# Substitutions in a minibinder against a Streptomyces DUF5133 protein

The target was a DUF5133 domain-containing protein from Streptomyces.

Target sequence: MITPQPQILRALLARYADARIMQFENDTAANRSVLDDIAYTLCVTTGTCGIEEALATADDFLAGQQRAARAPRLSAPDTTPVSPTLAA

Starting binder sequence: SIKELKREMREGRKELIEDIKILEKVKSVSKKGRELLEMATIIYIVASSEIGEADENLSEEDMEFILKVYKRFRKLMKKFIKELKKKGGGDDNN

A model of the two together, with the target as the first chain:
Amino acid sequence: MITPQPQILRALLARYADARIMQFENDTAANRSVLDDIAYTLCVTTGTCGIEEALATADDFLAGQQRAARAPRLSAPDTTPVSPTLAA
Amino acid sequence: SIKELKREMREGRKELIEDIKILEKVKSVSKKGRELLEMATIIYIVASSEIGEADENLSEEDMEFILKVYKRFRKLMKKFIKELKKKGGGDDNN
Repeated sequence: MITPQPQILRALLARYADARIMQFENDTAANRSVLDDIAYTLCVTTGTCGIEEALATADDFLAGQQRAARAPRLSAPDTTPVSPTLAA
Repeated sequence: SIKELKREMREGRKELIEDIKILEKVKSVSKKGRELLEMATIIYIVASSEIGEADENLSEEDMEFILKVYKRFRKLMKKFIKELKKKGGGDDNN
């Protein structure tokens, strides 16, 4: 399974948070559509079936990346045996 | 500068922890509190992953966007806290 670069995943999460705030402040069909599109992208990117699972998976992945940058493979129980990059 | 942006993110993260504590206390009785908690959690995930100073985790542009999102959340949270303090004298059960 190809995993995303951490920067890409963080940017997606930030865009999701922005859209969530916009939908909270102004609940329109347009704002919901934007939020749903980003949620779908997060699900695809994390290989999950729902936004709650996508967020939890992203949290685990990013936490593991911090440990890997500090020490090699401290996230050994992590089941993401991965290519170094998702970018193509 | 990236150093200043990272410092702002660290400060924002400390504020988010406090916000989350408040939101956790009211999530069972406040729908708005539960929604704010979701927003705070997502922002915290994004902000907390930048600790690796040796990493190419975030560009300056991405950090600026995250801080913008955080500042928007901050406005909502401050308004919510004011509402909680006013309602604390009035017993709001919703």

All structures and changes in binding described here came from computation, not from experiment.

## The central hydrophobic patch and its acidic flanks

In round 1, Ile42Val + Arg72Lys raised predicted affinity and became the baseline, the design on which further substitutions were made. In binder helix 2, the smaller Val42 kept isoleucine's contacts with target Leu13, Tyr16, Ala17 and Leu55, while nearby binder Glu38 gained a hydrogen bond to Tyr16 and contact with Leu55. In helix 3, Lys72 retained the salt bridge to target Asp18, lost the one to Glu25 and lay against Ile21. A closer fit of helix 2 may have helped, but neither substitution was tested alone.

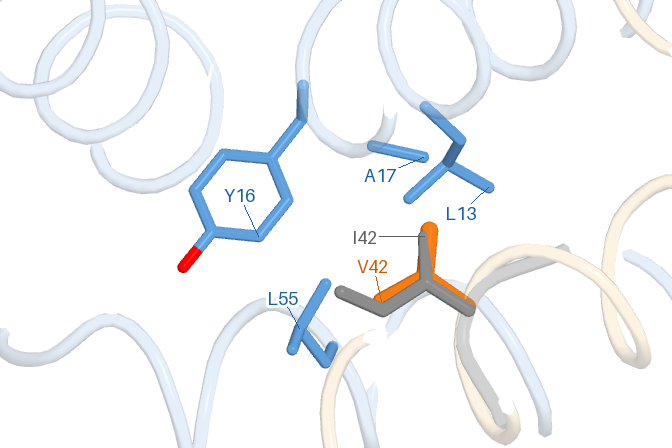
Ile42Val, with the old side chain in gray, the new one in orange, and target Leu13, Tyr16, Ala17 and Leu55 in blue. Only one of the repeated predictions is pictured each time, with dashes for its possible hydrogen bonds; some don't hold up in repeat predictions, and the text doesn't count them.

Round 2, Ile45Met + Lys85Arg, left computed binding about the same, and the baseline stood. Methionine in helix 2 rested on target Asp59 as isoleucine had, and position 85 in helix 3 made no lasting target contact with either side chain.

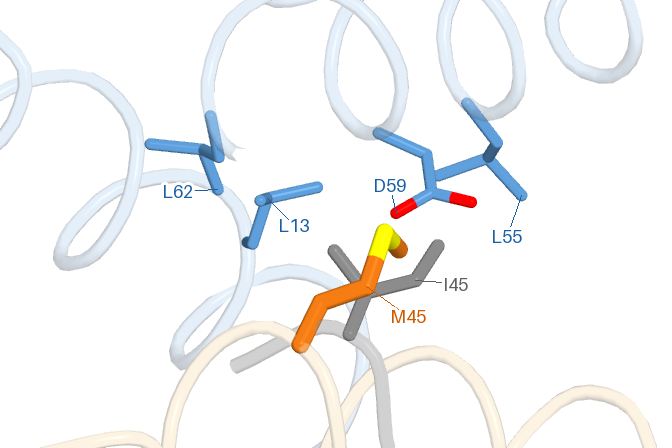
Ile45Met beside target Leu13, Leu55, Asp59 and Leu62.

With Phe65Ala + Lys72Ile in round 3, predicted affinity was far lower. Alanine in helix 3 gave up the ring's contacts with target Ala14, Arg15 and Asp18, while Ile72 still met target Ile21 but could not form the salt bridge to Asp18. The lost packing, the lost charge pair or both could have been responsible.

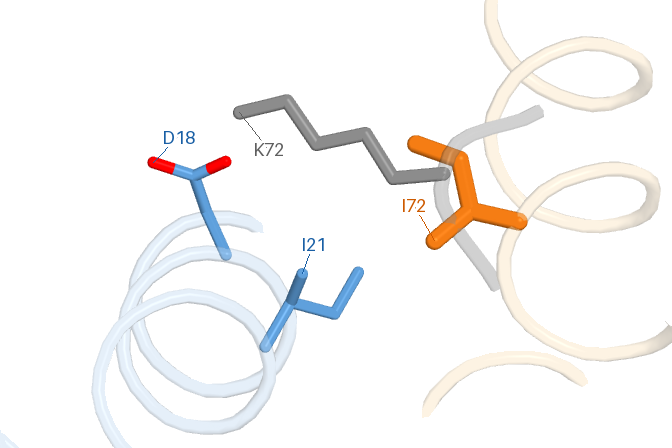
Lys72Ile with target Asp18 and Ile21.

The round 4 design, Ile45Lys + Asn57Asp, was predicted to bind worse. Lys45 added a salt bridge to target Asp59, but binder Ser48 lost its backbone hydrogen bond to target Gln66, and loop position 57 remained peripheral. A charge pair may have been a poor exchange for a hydrophobic side chain at 45.

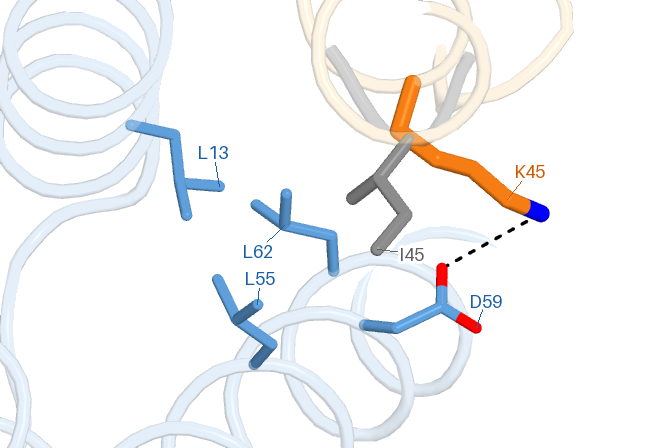
Ile45Lys among target Leu13, Leu55, Asp59 and Leu62.

## Along the target helix from Arg10 to Phe24

Computed binding went down in round 5 with Ile66Trp + Phe73Ile, both in helix 3. Trp66 kept the contact with target Ala14, and Ile73 engaged target Ile21, which phenylalanine had only grazed. Binder Leu58, however, lost contact with target Arg10. These changes offered no clear explanation.

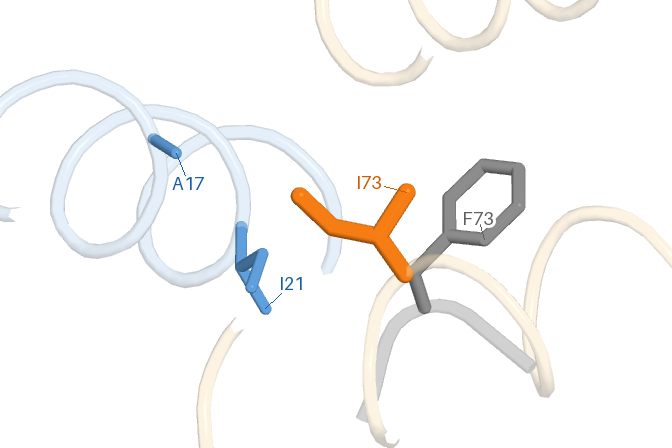
Phe73Ile near target Ala17 and Ile21.

Round 6 introduced Met39Asp + Phe65Glu, and the design was predicted to bind far worse. No reliable bound arrangement emerged, so the new contacts were unknown. Binder Met39 had covered target Arg20, Ile21 and Phe24, and Phe65 had lain against target Asp18. Carboxylates were probably costly to bury at these sites, particularly beside another acid.

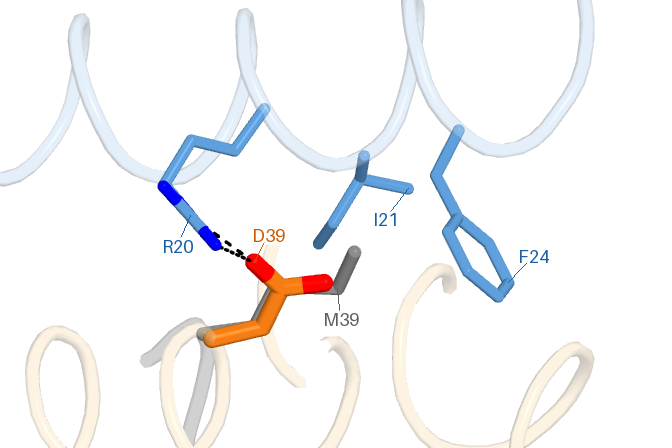
Met39Asp with target Arg20, Ile21 and Phe24.

Glu38Ala + Ile45Phe lowered predicted affinity in round 7. Alanine removed the hydrogen bond to target Tyr16, the salt bridge to Arg20 and the packing against Tyr16 and Leu55. Phe45 still met target Asp59, so the loss of Glu38 seemed the likelier cause, although the larger ring may also have fitted poorly.

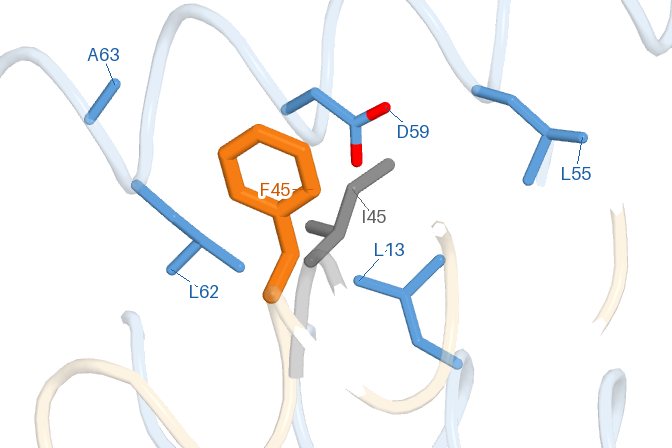
Ile45Phe beside target Leu13, Leu55, Asp59, Leu62 and Ala63.

In round 8, Glu35Trp + Ile45Gly sent computed binding sharply down. Trp35 spread over target Arg20, Ile21 and Phe24 without glutamate's salt bridge to Arg20, and Gly45 scarcely reached target Asp59. Binder Glu38 lost its hydrogen bond to target Tyr16, and binder Met39 its contact with Phe24. The bulky indole may have displaced its neighbors, while glycine removed packing and could have destabilized helix 2.

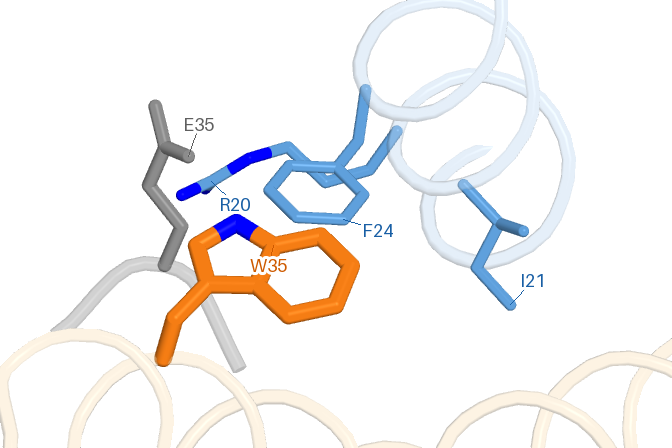
Glu35Trp with target Arg20, Ile21 and Phe24.

Predicted affinity was essentially unchanged by Met39Leu + Phe65Trp in round 9, and the pair was not kept. Leu39 touched target Ala17 and Ile21 but no longer Arg20 or Phe24, and Trp65 retained only target Arg15. Binder Glu35 lost its salt bridge to target Arg20 while binder Glu53 gained one to target Arg10, among other shifts that may have balanced out.

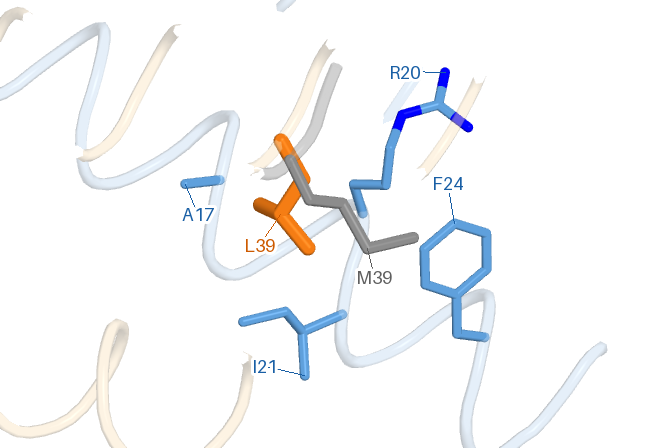
Met39Leu among target Ala17, Arg20, Ile21 and Phe24.

Round 10, Glu35Gln + Glu50Met, was predicted to bind better and became the new baseline. Gln35 stayed against target Phe24 but gave up the salt bridge to Arg20, suggesting that this charge pair was dispensable. Farther along helix 2, Met50 lay against target Arg10, whereas glutamate had made no stable contact. Arg10 also gained a salt bridge to binder Glu53 and parted from binder Leu58. Nonpolar packing combined with a charge pair suits arginine and may explain the gain, though the substitutions were not separated.

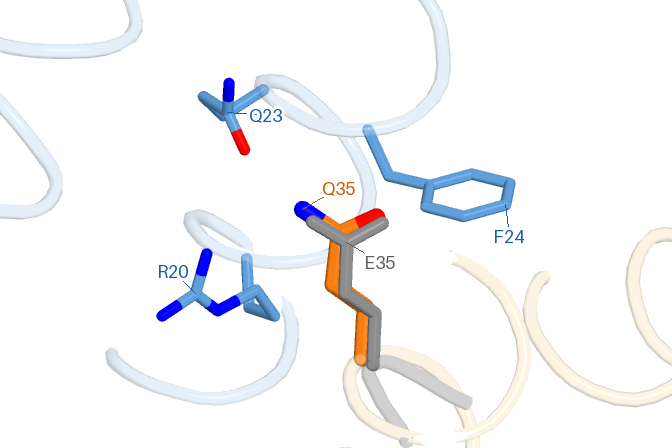
Glu35Gln near target Arg20, Gln23 and Phe24.

## The interface edges at target Arg10, Gln66, Phe24 and Glu25

Gly52Ser + Phe73Val gave much lower predicted affinity in round 11. Ser52, at the end of helix 2, and Val73 turned marginal contacts with target Gln66 and Ile21, respectively, into closer ones, so the contacts did not explain the drop. Together with round 5, the result suggested that Phe73 might support the binder's own fold.

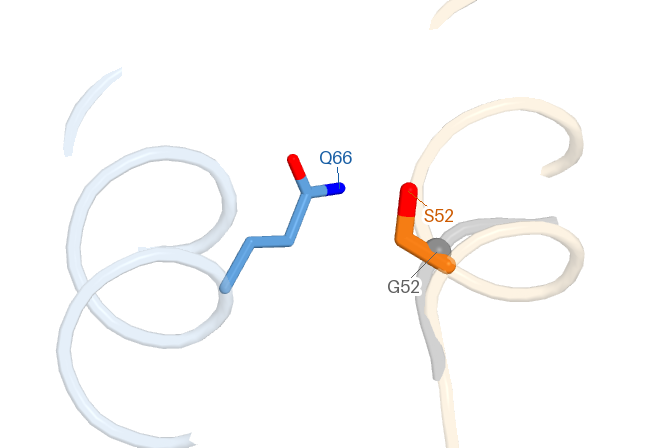
Gly52Ser beside target Gln66.

In round 12, computed binding fell steeply with Ser49Tyr + Leu76Glu. Tyr49 in helix 2 stayed against target Arg10 and Leu62 but lacked serine's hydrogen bond to Arg10. Glu76 in helix 3 kept leucine's contacts with target Ile21, Phe24 and Glu25, but brought a negative charge close to Glu25. Both the missing hydrogen bond and the repulsion plausibly contributed.

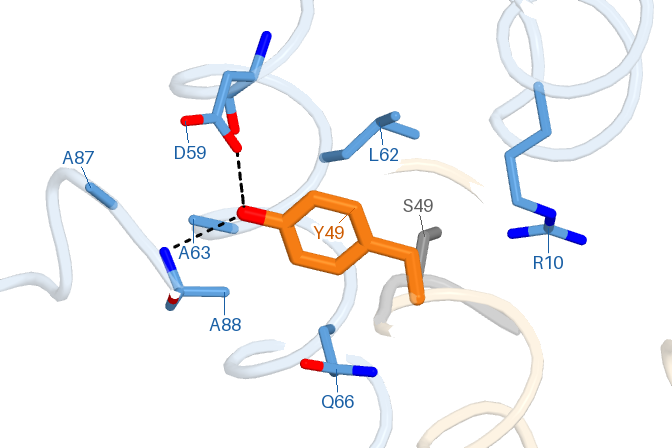
Ser49Tyr with target residues including Arg10, Asp59, Leu62 and Gln66.

The Gly52Gln + Leu58Asp design of round 13 was predicted to bind about as well as the baseline, which was retained. Gln52 only brushed target Gln66 and Arg70. In the loop, Asp58 formed a salt bridge to target Arg10, which leucine had hardly reached. It may have added little because binder Glu53 already paired with that arginine.

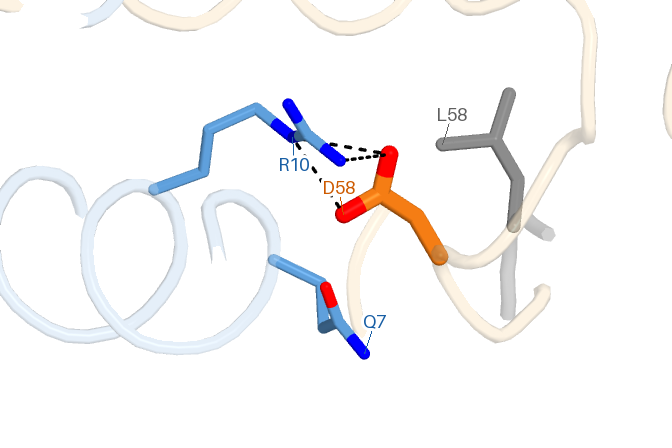
Leu58Asp near target Gln7 and Arg10, with the old binder superimposed on the new pose.

Predicted affinity was lower after Tyr44Glu + Ser49Asp in round 14. Asp49 replaced serine's hydrogen bond to target Arg10 with a salt bridge and added a hydrogen bond to Gln66, while binder position 44 remained off the interface. The contacts alone did not account for the decline. Burying a charge beside target Leu62, or losing Tyr44 from the binder's fold, may have been costly.

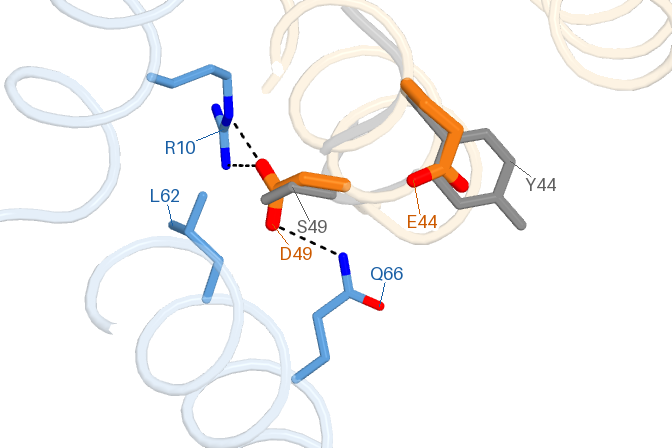
Tyr44Glu + Ser49Asp with target Arg10, Leu62 and Gln66.

Round 15, Lys32Arg + Leu36Pro, made no appreciable difference to computed binding and was not carried forward. Arg32 lost lysine's contact with target Phe24, Pro36 maintained leucine's, and binder Gln35 gained contact with target Arg20. Proline usually disrupts helices, but may have been tolerated this early in helix 2.

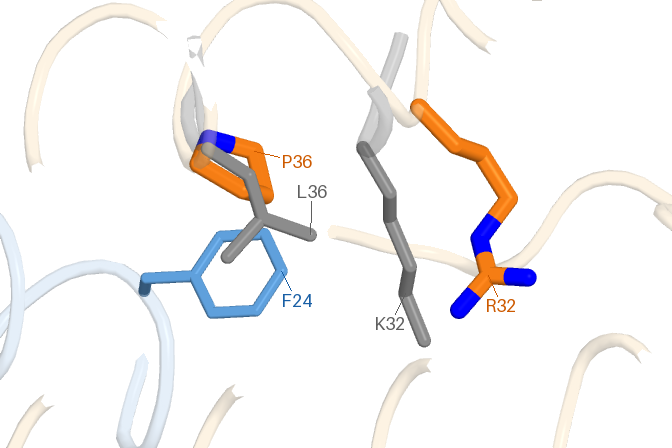
Lys32Arg + Leu36Pro around target Phe24.

With Phe65Ile + Leu76Lys in round 16, predicted affinity held roughly level, and the baseline stayed. Ile65 kept only a faint contact with target Ala14, whereas Lys76 left target Ile21 and formed a salt bridge to Glu25. The new charge pair may have offset the lost packing, or isoleucine may have been an adequate hydrophobic replacement.

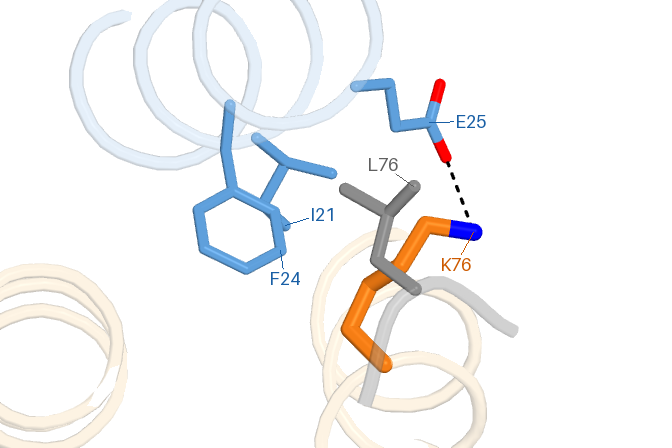
Leu76Lys with target Ile21, Phe24 and Glu25.

## The interface as a whole

The best design was that of round 10, carrying Glu35Gln + Ile42Val + Glu50Met + Arg72Lys. It was predicted to bind far better than the starting binder, with a confidently modelled interface.

Final binder sequence: SIKELKREMREGRKELIEDIKILEKVKSVSKKGRQLLEMATVIYIVASSMIGEADENLSEEDMEFILKVYKKFRKLMKKFIKELKKKGGGDDNN

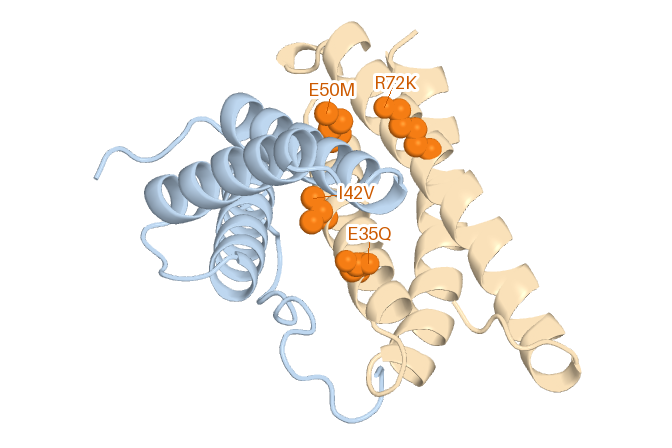
The final complex, with the target in pale blue, the binder in pale orange and the side chains that differ from the start as orange spheres.

Because substitutions came in pairs, preferences at single positions remained inferences. The predictions favored a hydrophobic face on binder helix 2, with methionine or leucine at 39 against target Ile21, compact valines at 42 and 46 against Leu13, and isoleucine or methionine at 45. Around this face, they favored Glu38 for target Tyr16 and Arg20, glutamine at 35 beside target Phe24, and Ser49, Met50 and Glu53 around target Arg10. On helix 3, they favored a sizeable hydrophobic residue at 65, lysine at 72 opposite target Asp18, phenylalanine at 73, and leucine or possibly lysine at 76.

The predictions disfavored designs with acids at binder positions 39, 65 or 76, alanine at 38 or 65, tryptophan at 35, glycine, lysine or phenylalanine at 45, tyrosine or aspartate at 49, or smaller side chains at 73. An added salt bridge did not reliably raise predicted affinity, and both gains came with the central hydrophobic packing preserved.